# Tuning a minibinder against a staphylococcal ABC transporter protein

The binder covers a surface made of largely hydrophobic β-strands, bordered by helices and by loops rich in polar and charged residues. This surface belongs to the ATP-binding protein of a Staphylococcus ABC transporter, and the sequence shown may be just one domain of it.

Target sequence: MQQNPLYNDLTGRENLTFFARIYMRDKEDIKKRVNLCSSMVQLDNDLDKKVEMYSGGMKRRLSLAISFLQNPNILILDEPTVGIDPKLRQTIWKDLTKAKAEDKCIIVTTHVLDEATRCDKLVLMNQGKILATGTPDEVKKQYHTDTIEGVFLNMEG

The binder has 63 residues, with two helices and two strands at the interface.

Starting binder sequence: MKKEEISKLELIKLIKKKLKELGIDDSDLIDSEEEGQVLLLESKGKMKKSFDEIFKMMEDLFN

Folding the sequences together gives this model.
Amino acid sequence: MQQNPLYNDLTGRENLTFFARIYMRDKEDIKKRVNLCSSMVQLDNDLDKKVEMYSGGMKRRLSLAISFLQNPNILILDEPTVGIDPKLRQTIWKDLTKAKAEDKCIIVTTHVLDEATRCDKLVLMNQGKILATGTPDEVKKQYHTDTIEGVFLNMEG
Amino acid sequence: MKKEEISKLELIKLIKKKLKELGIDDSDLIDSEEEGQVLLLESKGKMKKSFDEIFKMMEDLFN
């Protein structure tokens, strides 16, 4: 399923519970999964507020928690930090790192190049062309730069 | 080897096709049409083989 719409008149807990019921039937398993996924995105203290009261960043984190509900082995996130302030971006990346530690594969797309150093493998793209693949360190070394941004600056003139 | 021109969304489509071939369900949050970079957090357990196949596919597009 692509993006699931949020139900603004429902609480964060109600949204998570609604979507969890797509994948699970046992009431206690649903409660445990909802609590786990909300904790991963640091929404556990805001679950009983209606989503209409959420900031844009909170809504993004709720959407991310929903994507975790079925406990997927592979998670594909398109621009998961877009429109989110720098502090909250760090929170989201901590959540993704936790998921990685649980033996999951996570694929993230982003145009925020600062985030590229947080991954294990990287595919750099420009105007429909793949410029480089490898670890962040390998790509930076290949292009003689300290930053992934520098790769774009140091590729052929 | 000739490098292919491919959009971010086309690359995601290829990844999802590969996962389907491997019999693996994914969960996604896809809502952007903008170009971007693809970052991968590598699995170290049972999903490592599948990760390696996906990454190899993407490397082959580059080379």
């Amino acid at each position: 399923m692509q993006q699931n719409p949020l139900y603004n008149d429902l609480t964060g807990r109600e949204n998570l519970t609604f979507f969890a019921r797509i994948y699970m039937r046992d009431k206690e398993d649903i409660k445990k999964r909802v609590n786990l996924c909300s904790s991963m995105v640091q929404l556990d203290n805001d679950l009983d507020k209606k989503v209409e009261m959420y900031s844009g960043g909170m809504k993004r984190r709720l959407s991310l928690a929903i994507s975790f509900l079925q406990n997927p082995n592979i998670l594909i996130l398109d621009e998961p930090t877009v429109g989110i302030d720098p502090k909250l971006r760090q929170t989201i990346w901590k959540d993704l790192t936790k998921a990685k530690a649980e033996d999951k594969c996570i694929i993230v797309t982003t145009h925020v190049l600062d985030e590229a150093t947080r991954c294990d493998k990287l595919v750099l793209m420009n105007q429909g062309k793949i410029l480089a693949t490898g670890t962040p360190d390998e790509v930076k070394k290949q292009y003689h730069t300290d930053t992934i941004e520098g790769v774009f600056l140091n590729m052929e003139g | 080897m000739k490098k292919e021109e491919i959009s971010k969304l086309e690359l995601i489509k290829l990844i999802k096709k590969k996962l389907k071939e491997l019999g693996i369900d994914d969960s996604d949050l896809i809502d952007s049409e903008e170009e971007g970079q693809v970052l991968l957090l590598e699995s170290k357990g049972k999903m490592k083989k599948s990760f390696d196949e996906i990454f190899k596919m993407m490397e082959d597009l580059f080379n």

All structures and binding effects described here are computed, and however reasonable they seem, none has been measured. Each mutant is built from and compared with the parent sequence, meaning the best design up to that point.

## I6L/I30V/G36Y/L39I

What happens when three aliphatic residues are swapped and a loop glycine becomes tyrosine?

Result: I6L/I30V/G36Y/L39I is predicted to be very harmful. In the parent sequence, Leu39 of the second strand nestles among target Trp93, Val108 and Ala116, while binder Gly36 skims target Thr110 and Met125. The mutant cannot be placed reliably. A β-branched isoleucine or a bulky tyrosine may fit poorly, but no single change can be blamed.

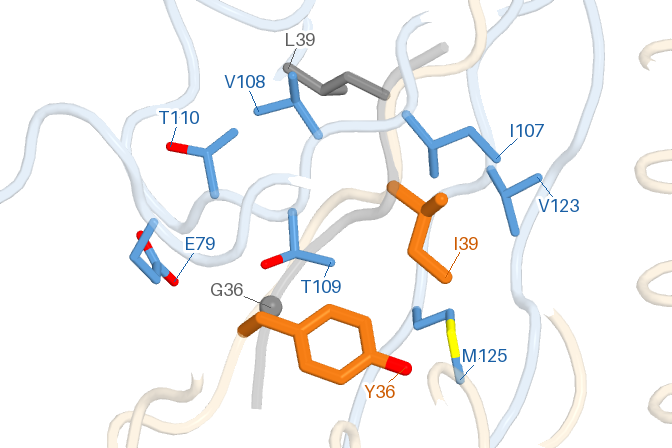
L39I and G36Y, with old side chains in gray, new ones in orange, and target residues including Val108, Thr110 and Met125 in blue. These views use one predicted model apiece and draw its polar contacts as dashes; some don't hold up in repeat predictions, and the text doesn't count them.

## D26Y/F62Y

How do tyrosines fare in the first strand and near the C-terminus?

Result: D26Y/F62Y is predicted to be harmless but no better, so the parent sequence stays. Binder Tyr62 adds hydrogen bonds to target Gln142 and the Leu131 backbone. Binder Tyr26 still touches target Ile74 and Ile76 but loses a backbone hydrogen bond to Gln70. Gains and losses may cancel.

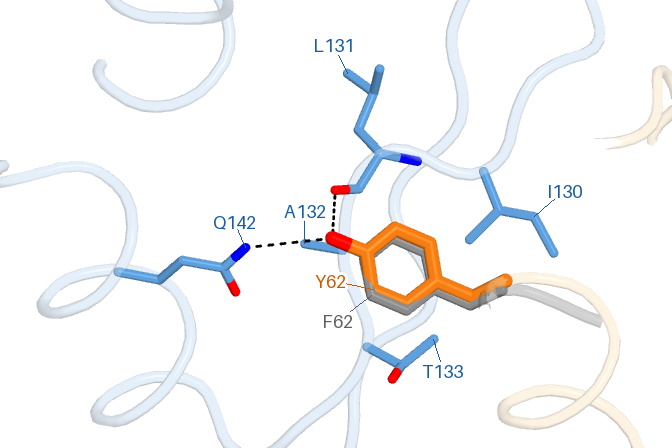
F62Y beside target Ile130, Leu131 and Gln142.

## S32K/L40R

What does positive charge do in the central loop and second strand?

Result: S32K/L40R is predicted to be severely harmful. Binder Ser32 normally bonds through its backbone to target Asp78, and binder Leu40 lies against target Ile107 and Lys121. The mutant has no dependable modelled position. Arginine plausibly suits neither the hydrophobic contact nor the neighbouring lysine.

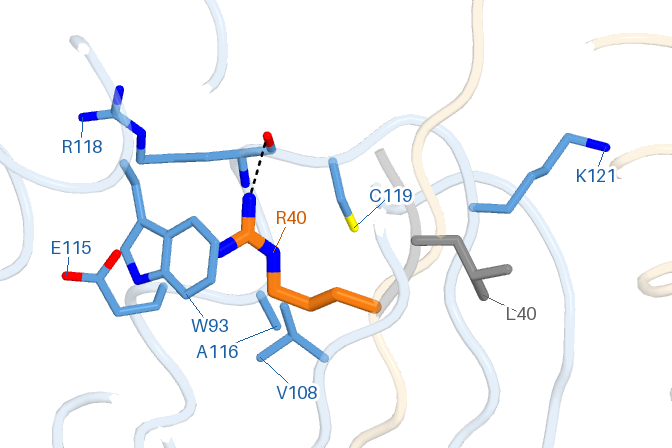
L40R with target Val108, Arg118 and Lys121.

## E5K/S43P

Do a charge reversal and a proline matter in the loops?

Result: E5K/S43P is predicted to be harmless, with no gain, and is not kept. Binder residue 5 touches target Gly128 with either charge. Binder Pro43 exchanges serine's hydrogen bond to target Asp103 for contact with Asp103, Lys104 and Cys105, apparently an even trade.

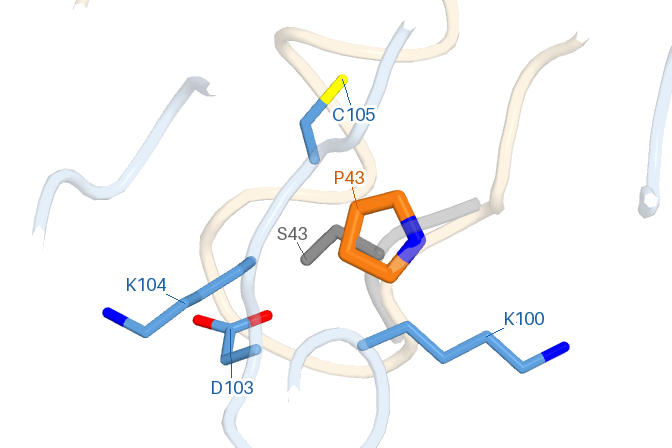
S43P beside target Asp103, Lys104 and Cys105.

## L19A/D26Y/D28S/D31N

What follows from replacing three aspartates and shortening a first-helix leucine?

Result: L19A/D26Y/D28S/D31N is predicted to be helpful, and all four changes enter the parent sequence. In the binder's central loop, Asp31 forms a salt bridge with target Arg60 but sits close to the like-charged Asp78. Its replacement, Asn31, gives up the bridge and hydrogen-bonds to the backbone of target Asp78 and Glu79. Binder Tyr26 and Ser28 stay against target Ile74 and Ile76 respectively, while binder Ala19 hardly reaches the target. Relief of charge repulsion is a likely explanation, though it is not isolated here.

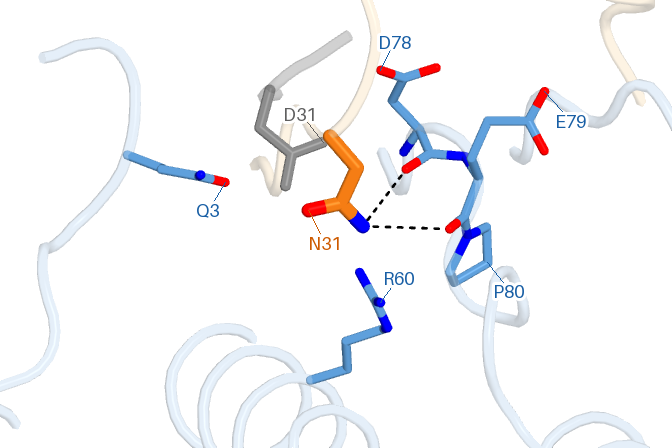
D31N among target Arg60, Asp78 and Glu79.

## I6L/L39K

How does lysine in the second strand behave alongside a conservative loop change?

Result: I6L/L39K is predicted to be harmful. Binder Leu6 preserves the backbone bond to target Gly128. Binder Lys39 still reaches target Trp93 and bonds to the Glu115 backbone, but loses leucine's contacts with Thr110 and Ala116. The new bond probably cannot repay the cost of placing a charge in this largely nonpolar pocket.

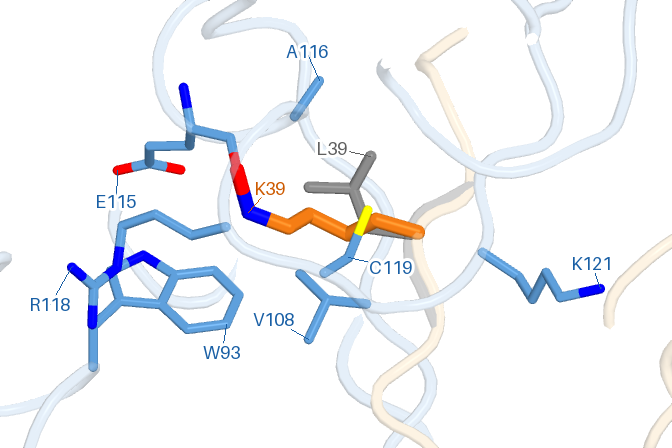
L39K with target Trp93, Glu115 and Cys119.

## S27A/I30P/Q37P/L39N

What do two prolines, an alanine and an asparagine do in and between the strands?

Result: The prediction for S27A/I30P/Q37P/L39N is strongly harmful. Binder Asn39 loses contact with target Trp93, and binder Pro37 with target Phe152 and Met125. Binder Ala27 lacks the hydroxyl that bonds to the backbone of target Ser67. Next to Pro30, binder Asn31 also loses its bonds to target Asp78 and Glu79. The damage may be cumulative.

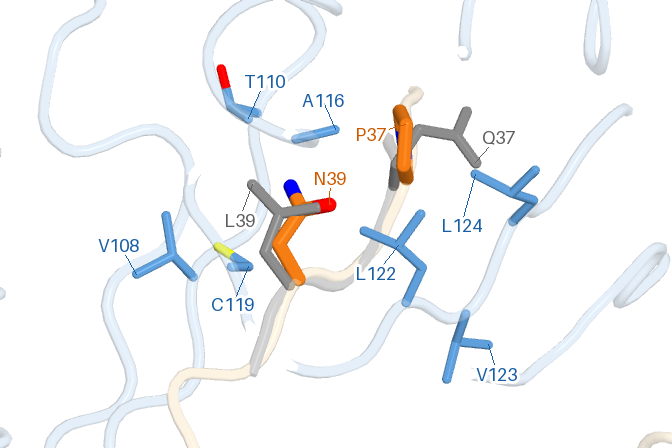
L39N and Q37P with target Thr110, Ala116 and Leu124.

## L29I/E35Y

What comes of moving a side-chain branch in the first strand and adding a loop tyrosine?

Result: L29I/E35Y is predicted to be harmful. Binder Ile29 keeps the backbone pairing with target Ile76 and Asp78 but trades contact with Leu64 for Leu77. Binder Tyr35 settles against target Gly128. Reaching the target's helix at Leu64 may matter, although such modest shifts leave the cause uncertain.

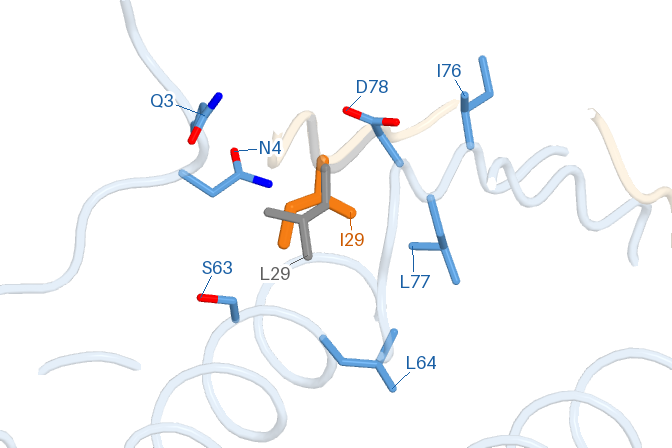
L29I near target Ser63, Leu64 and Leu77.

## S32D/M58I

How does the binder respond to a loop aspartate and a second-helix isoleucine?

Result: S32D/M58I is predicted to be neutral, leaving the parent sequence in place. Binder Asp32 loses the backbone bond to target Asp78, while binder Ile58 maintains methionine's contact with target Val123. Another hydrophobic side chain seems able to serve at position 58.

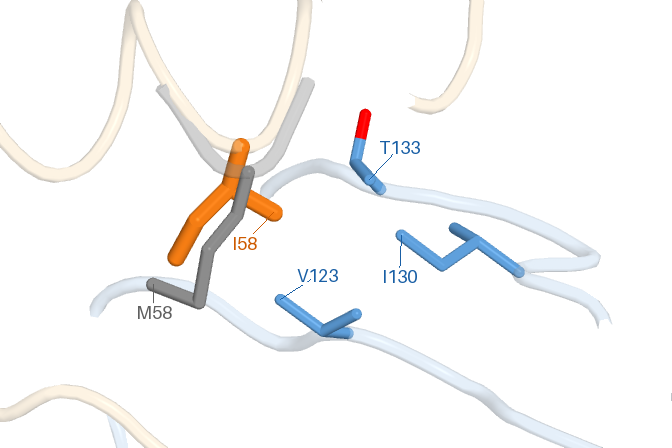
M58I beside target Val123, Ile130 and Thr133.

## K16Y/L39Q/L40E/F55W

What if two strand leucines turn polar and each helix receives a large aromatic residue?

Result: K16Y/L39Q/L40E/F55W is predicted to be highly harmful. No trustworthy complex emerges, so only the old contacts offer clues. Binder Leu39 and Leu40 cover target Trp93, Val108 and Ile107, which glutamine and glutamate would probably suit poorly. Tryptophan might also crowd the site of binder Phe55 against target Val123.

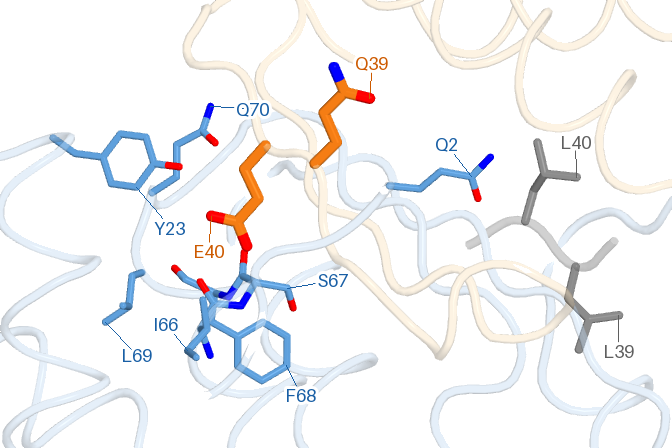
L39Q and L40E, laid onto the pose of the parent sequence, with target Ile66, Phe68 and Leu69.

## K16Q/I24E

What is the effect of making the first helix and the following loop more negative?

Result: K16Q/I24E is predicted to be helpful, and this mutant becomes the parent sequence. Binder Glu24 retains contact with target Ile74 and adds a hydrogen bond to Asn73, so its carbon stem and polar tip appear to suit this mixed patch. Binder Gln16, like the lysine before it, only brushes the target. Either change could contribute.

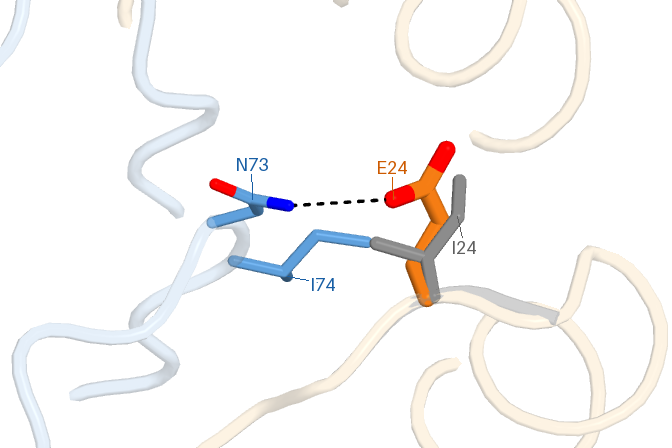
I24E beside target Asn73 and Ile74.

## Q16G/K46N

Does it matter if one side chain in each helix becomes smaller?

Result: Q16G/K46N is predicted to be harmful. The contacts do not explain why: binder Asn46 keeps the backbone bond to target Asp103, and binder residue 16 remains peripheral. Glycine's flexibility may destabilize the first helix.

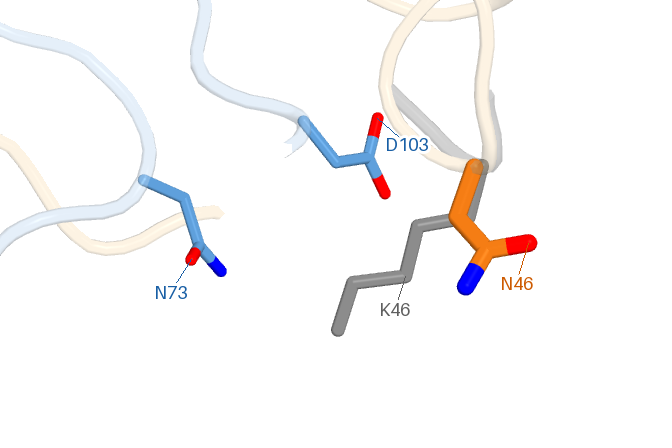
K46N with target Asn73 and Asp103.

## S27A/L29Y

What happens when the first strand loses a serine and gains an aromatic ring?

Result: S27A/L29Y is predicted to be harmless, though without benefit, and is set aside. Binder Tyr29 keeps leucine's contacts with target Ser63, Leu64 and Leu77 and extends to Pro80. Binder Ala27 loses the bond to target Ser67 but preserves strand pairing. There seems to be room for a ring at position 29.

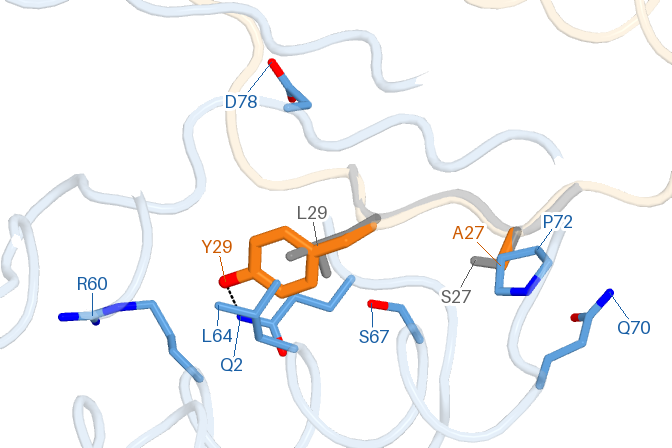
L29Y and S27A with target Leu64, Ser67 and Pro72.

## D25F/L40I

How do a loop phenylalanine and a second-strand isoleucine fare together?

Result: D25F/L40I is predicted to be very harmful. Binder Asp25 normally hydrogen-bonds to target Asn73, and binder Leu40 fits against target Ile107 and Lys121. The mutant's placement is too uncertain to interpret. Lost polar bonding, awkward β-branching or both could be responsible.

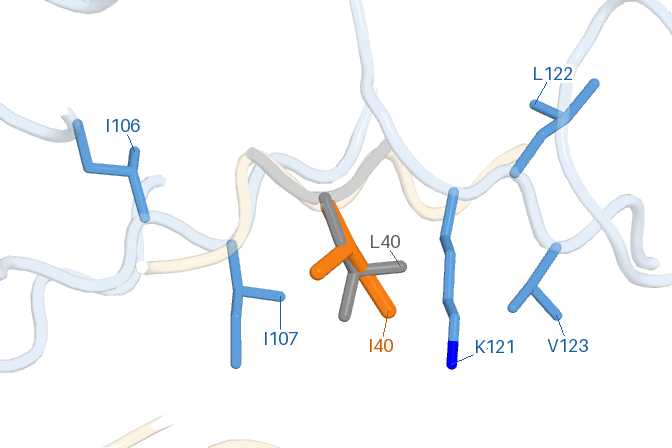
L40I near target Ile107, Lys121 and Val123.

## S43P/F62V

What does the loop proline do when paired with a smaller residue near the C-terminus?

Result: S43P/F62V is predicted to be helpful, and both changes are carried forward. Binder Pro43 again replaces a hydrogen bond with contacts along target Asp103, Lys104 and Cys105, and binder Glu42 gains a salt bridge to target Lys121. Binder Val62 largely withdraws from the target, while binder Leu11 and Asn63 reach target Ile130 and Lys129 respectively. Proline may stiffen its loop, but E5K/S43P brings no predicted gain, so the accompanying change or the different parent sequence probably matters.

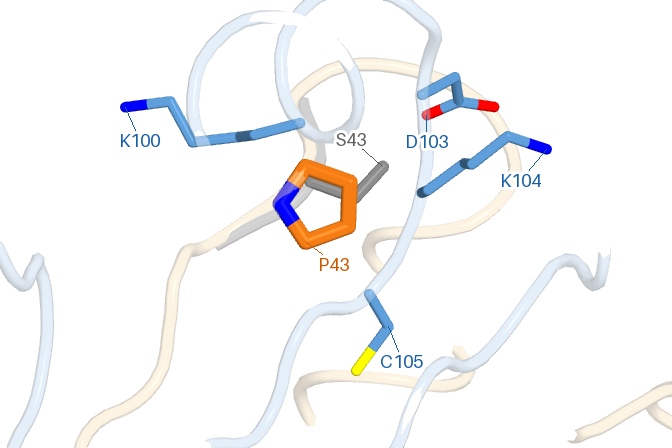
S43P with target Lys100, Asp103, Lys104 and Cys105.

## Q16V/M58K

What if the first helix gains a valine and the second a lysine?

Result: Q16V/M58K is predicted to be severely harmful. Binder Lys58 leaves target Val123, which methionine covers, and hydrogen-bonds to Thr133. Binder Val16 swaps a bond to target Gln2 for contact with Ile76. Since isoleucine is tolerated at position 58, lost hydrophobic contact is a plausible cause, perhaps compounded by valine's low helix propensity.

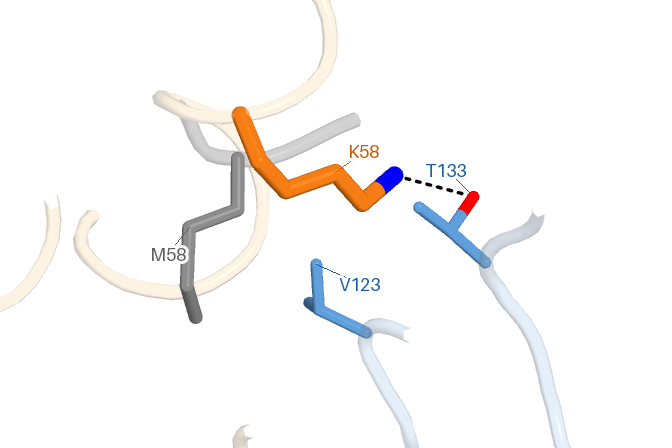
M58K beside target Val123 and Thr133.

## D25N/F51Y

Do a loop amide and an extra hydroxyl on the second helix make a difference?

Result: D25N/F51Y is predicted to be harmless and about equal to the parent sequence, which stays. Binder Asn25 pairs with the backbone of target Asn73 and Ile74. Binder Tyr51 remains on target Cys105 but leaves Lys121, which also loses its salt bridge to binder Glu42. That bridge therefore looks dispensable.

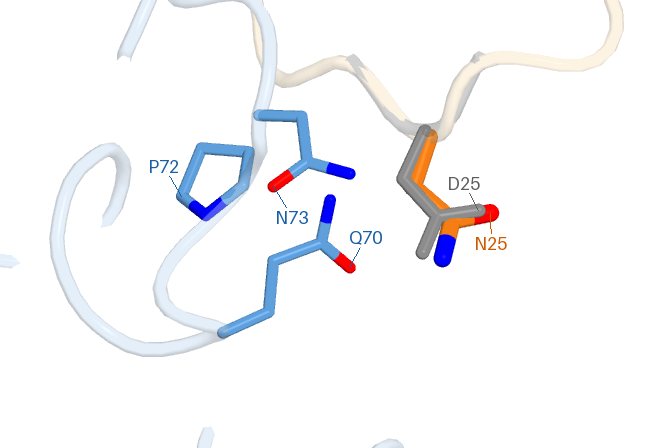
D25N near target Gln70, Pro72 and Asn73.

## I6Q/Q37A/L41T/F51W

What follows when both ends of the second strand shrink, alongside a loop glutamine and a helix tryptophan?

Result: I6Q/Q37A/L41T/F51W is predicted to be strongly harmful. Binder Thr41 falls short of target Trp93, Leu96 and Cys119, and binder Ala37 loses target Leu124, Met125 and Phe152. Binder Gln6 and Trp51 keep their predecessors' contacts. Backbone pairing persists, suggesting that the strand also needs side chains large enough to fill its pockets.

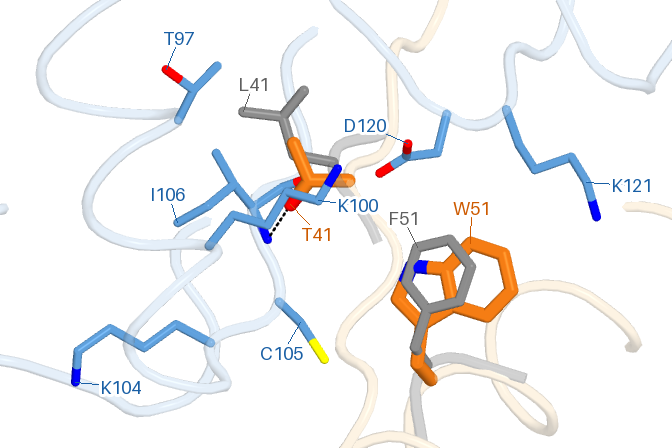
L41T and F51W with target Lys100, Cys105, Ile106 and Lys121.

## Y26S/Q37F

What happens when one strand loses a ring and the other gains one?

Result: Y26S/Q37F is predicted to be harmful. Binder Ser26 loses contact with target Ile76 and the backbone bond to Gln70. Binder Phe37 reaches target Leu113, Ala116, Leu122 and Ile148, but gives up Phe152 and the hydrogen bond to the Met125 backbone. The added hydrophobic contact apparently does not offset the combined losses.

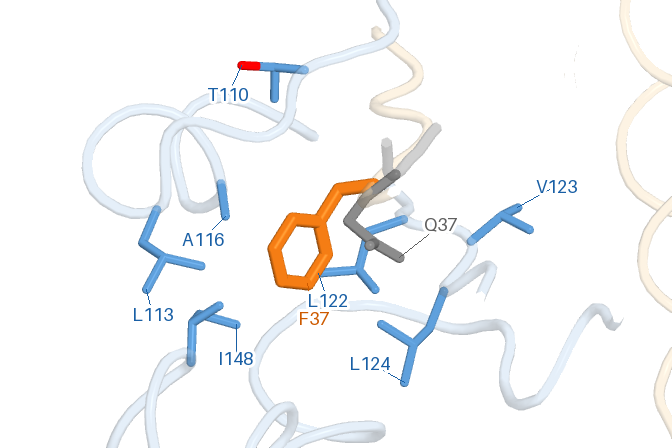
Q37F among target Leu113, Leu122, Leu124 and Ile148.

## The best design and what this target wants

The best design carries K16Q/L19A/I24E/D26Y/D28S/D31N/S43P/F62V. It is predicted to be far better than the starting binder, and its interface is modelled with confidence.

Final binder sequence: MKKEEISKLELIKLIQKKAKELGEDYSSLINSEEEGQVLLLEPKGKMKKSFDEIFKMMEDLVN

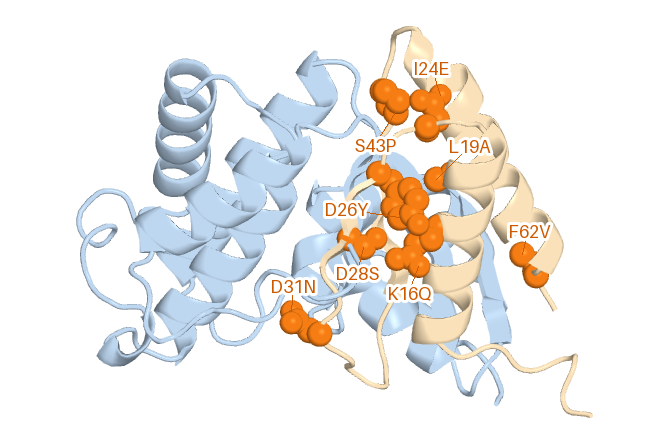
The whole final complex, with the target in pale blue, the binder in pale orange and side chains that differ from the start as orange spheres.

The predictions favor a binder whose two strands pair with the target's backbone and fill the adjoining pockets, although every mutant combines changes, so preferences at single positions are inferences. On the binder's second strand, they favor leucine at 39, 40 and 41, covering target Trp93, Leu96, Ile107 and Cys119, and glutamine at 37, which offers both reach and a hydrogen bond. On the first strand, position 29 suits leucine or tyrosine, either of which reaches target Leu64.

On the binder's second helix, the predictions favor aromatic residues at 51 and 55 and a hydrophobic residue at 58, over target Val123. The loops appear to suit a neutral hydrogen-bonding side chain at binder position 31, beside target Asp78, along with glutamate at binder position 24 and proline or serine at 43.

The changes to avoid, by these predictions, are charged, polar or β-branched replacements for the three second-strand leucines, lysine at binder position 58, poor helix formers at 16, and negative charge at 31.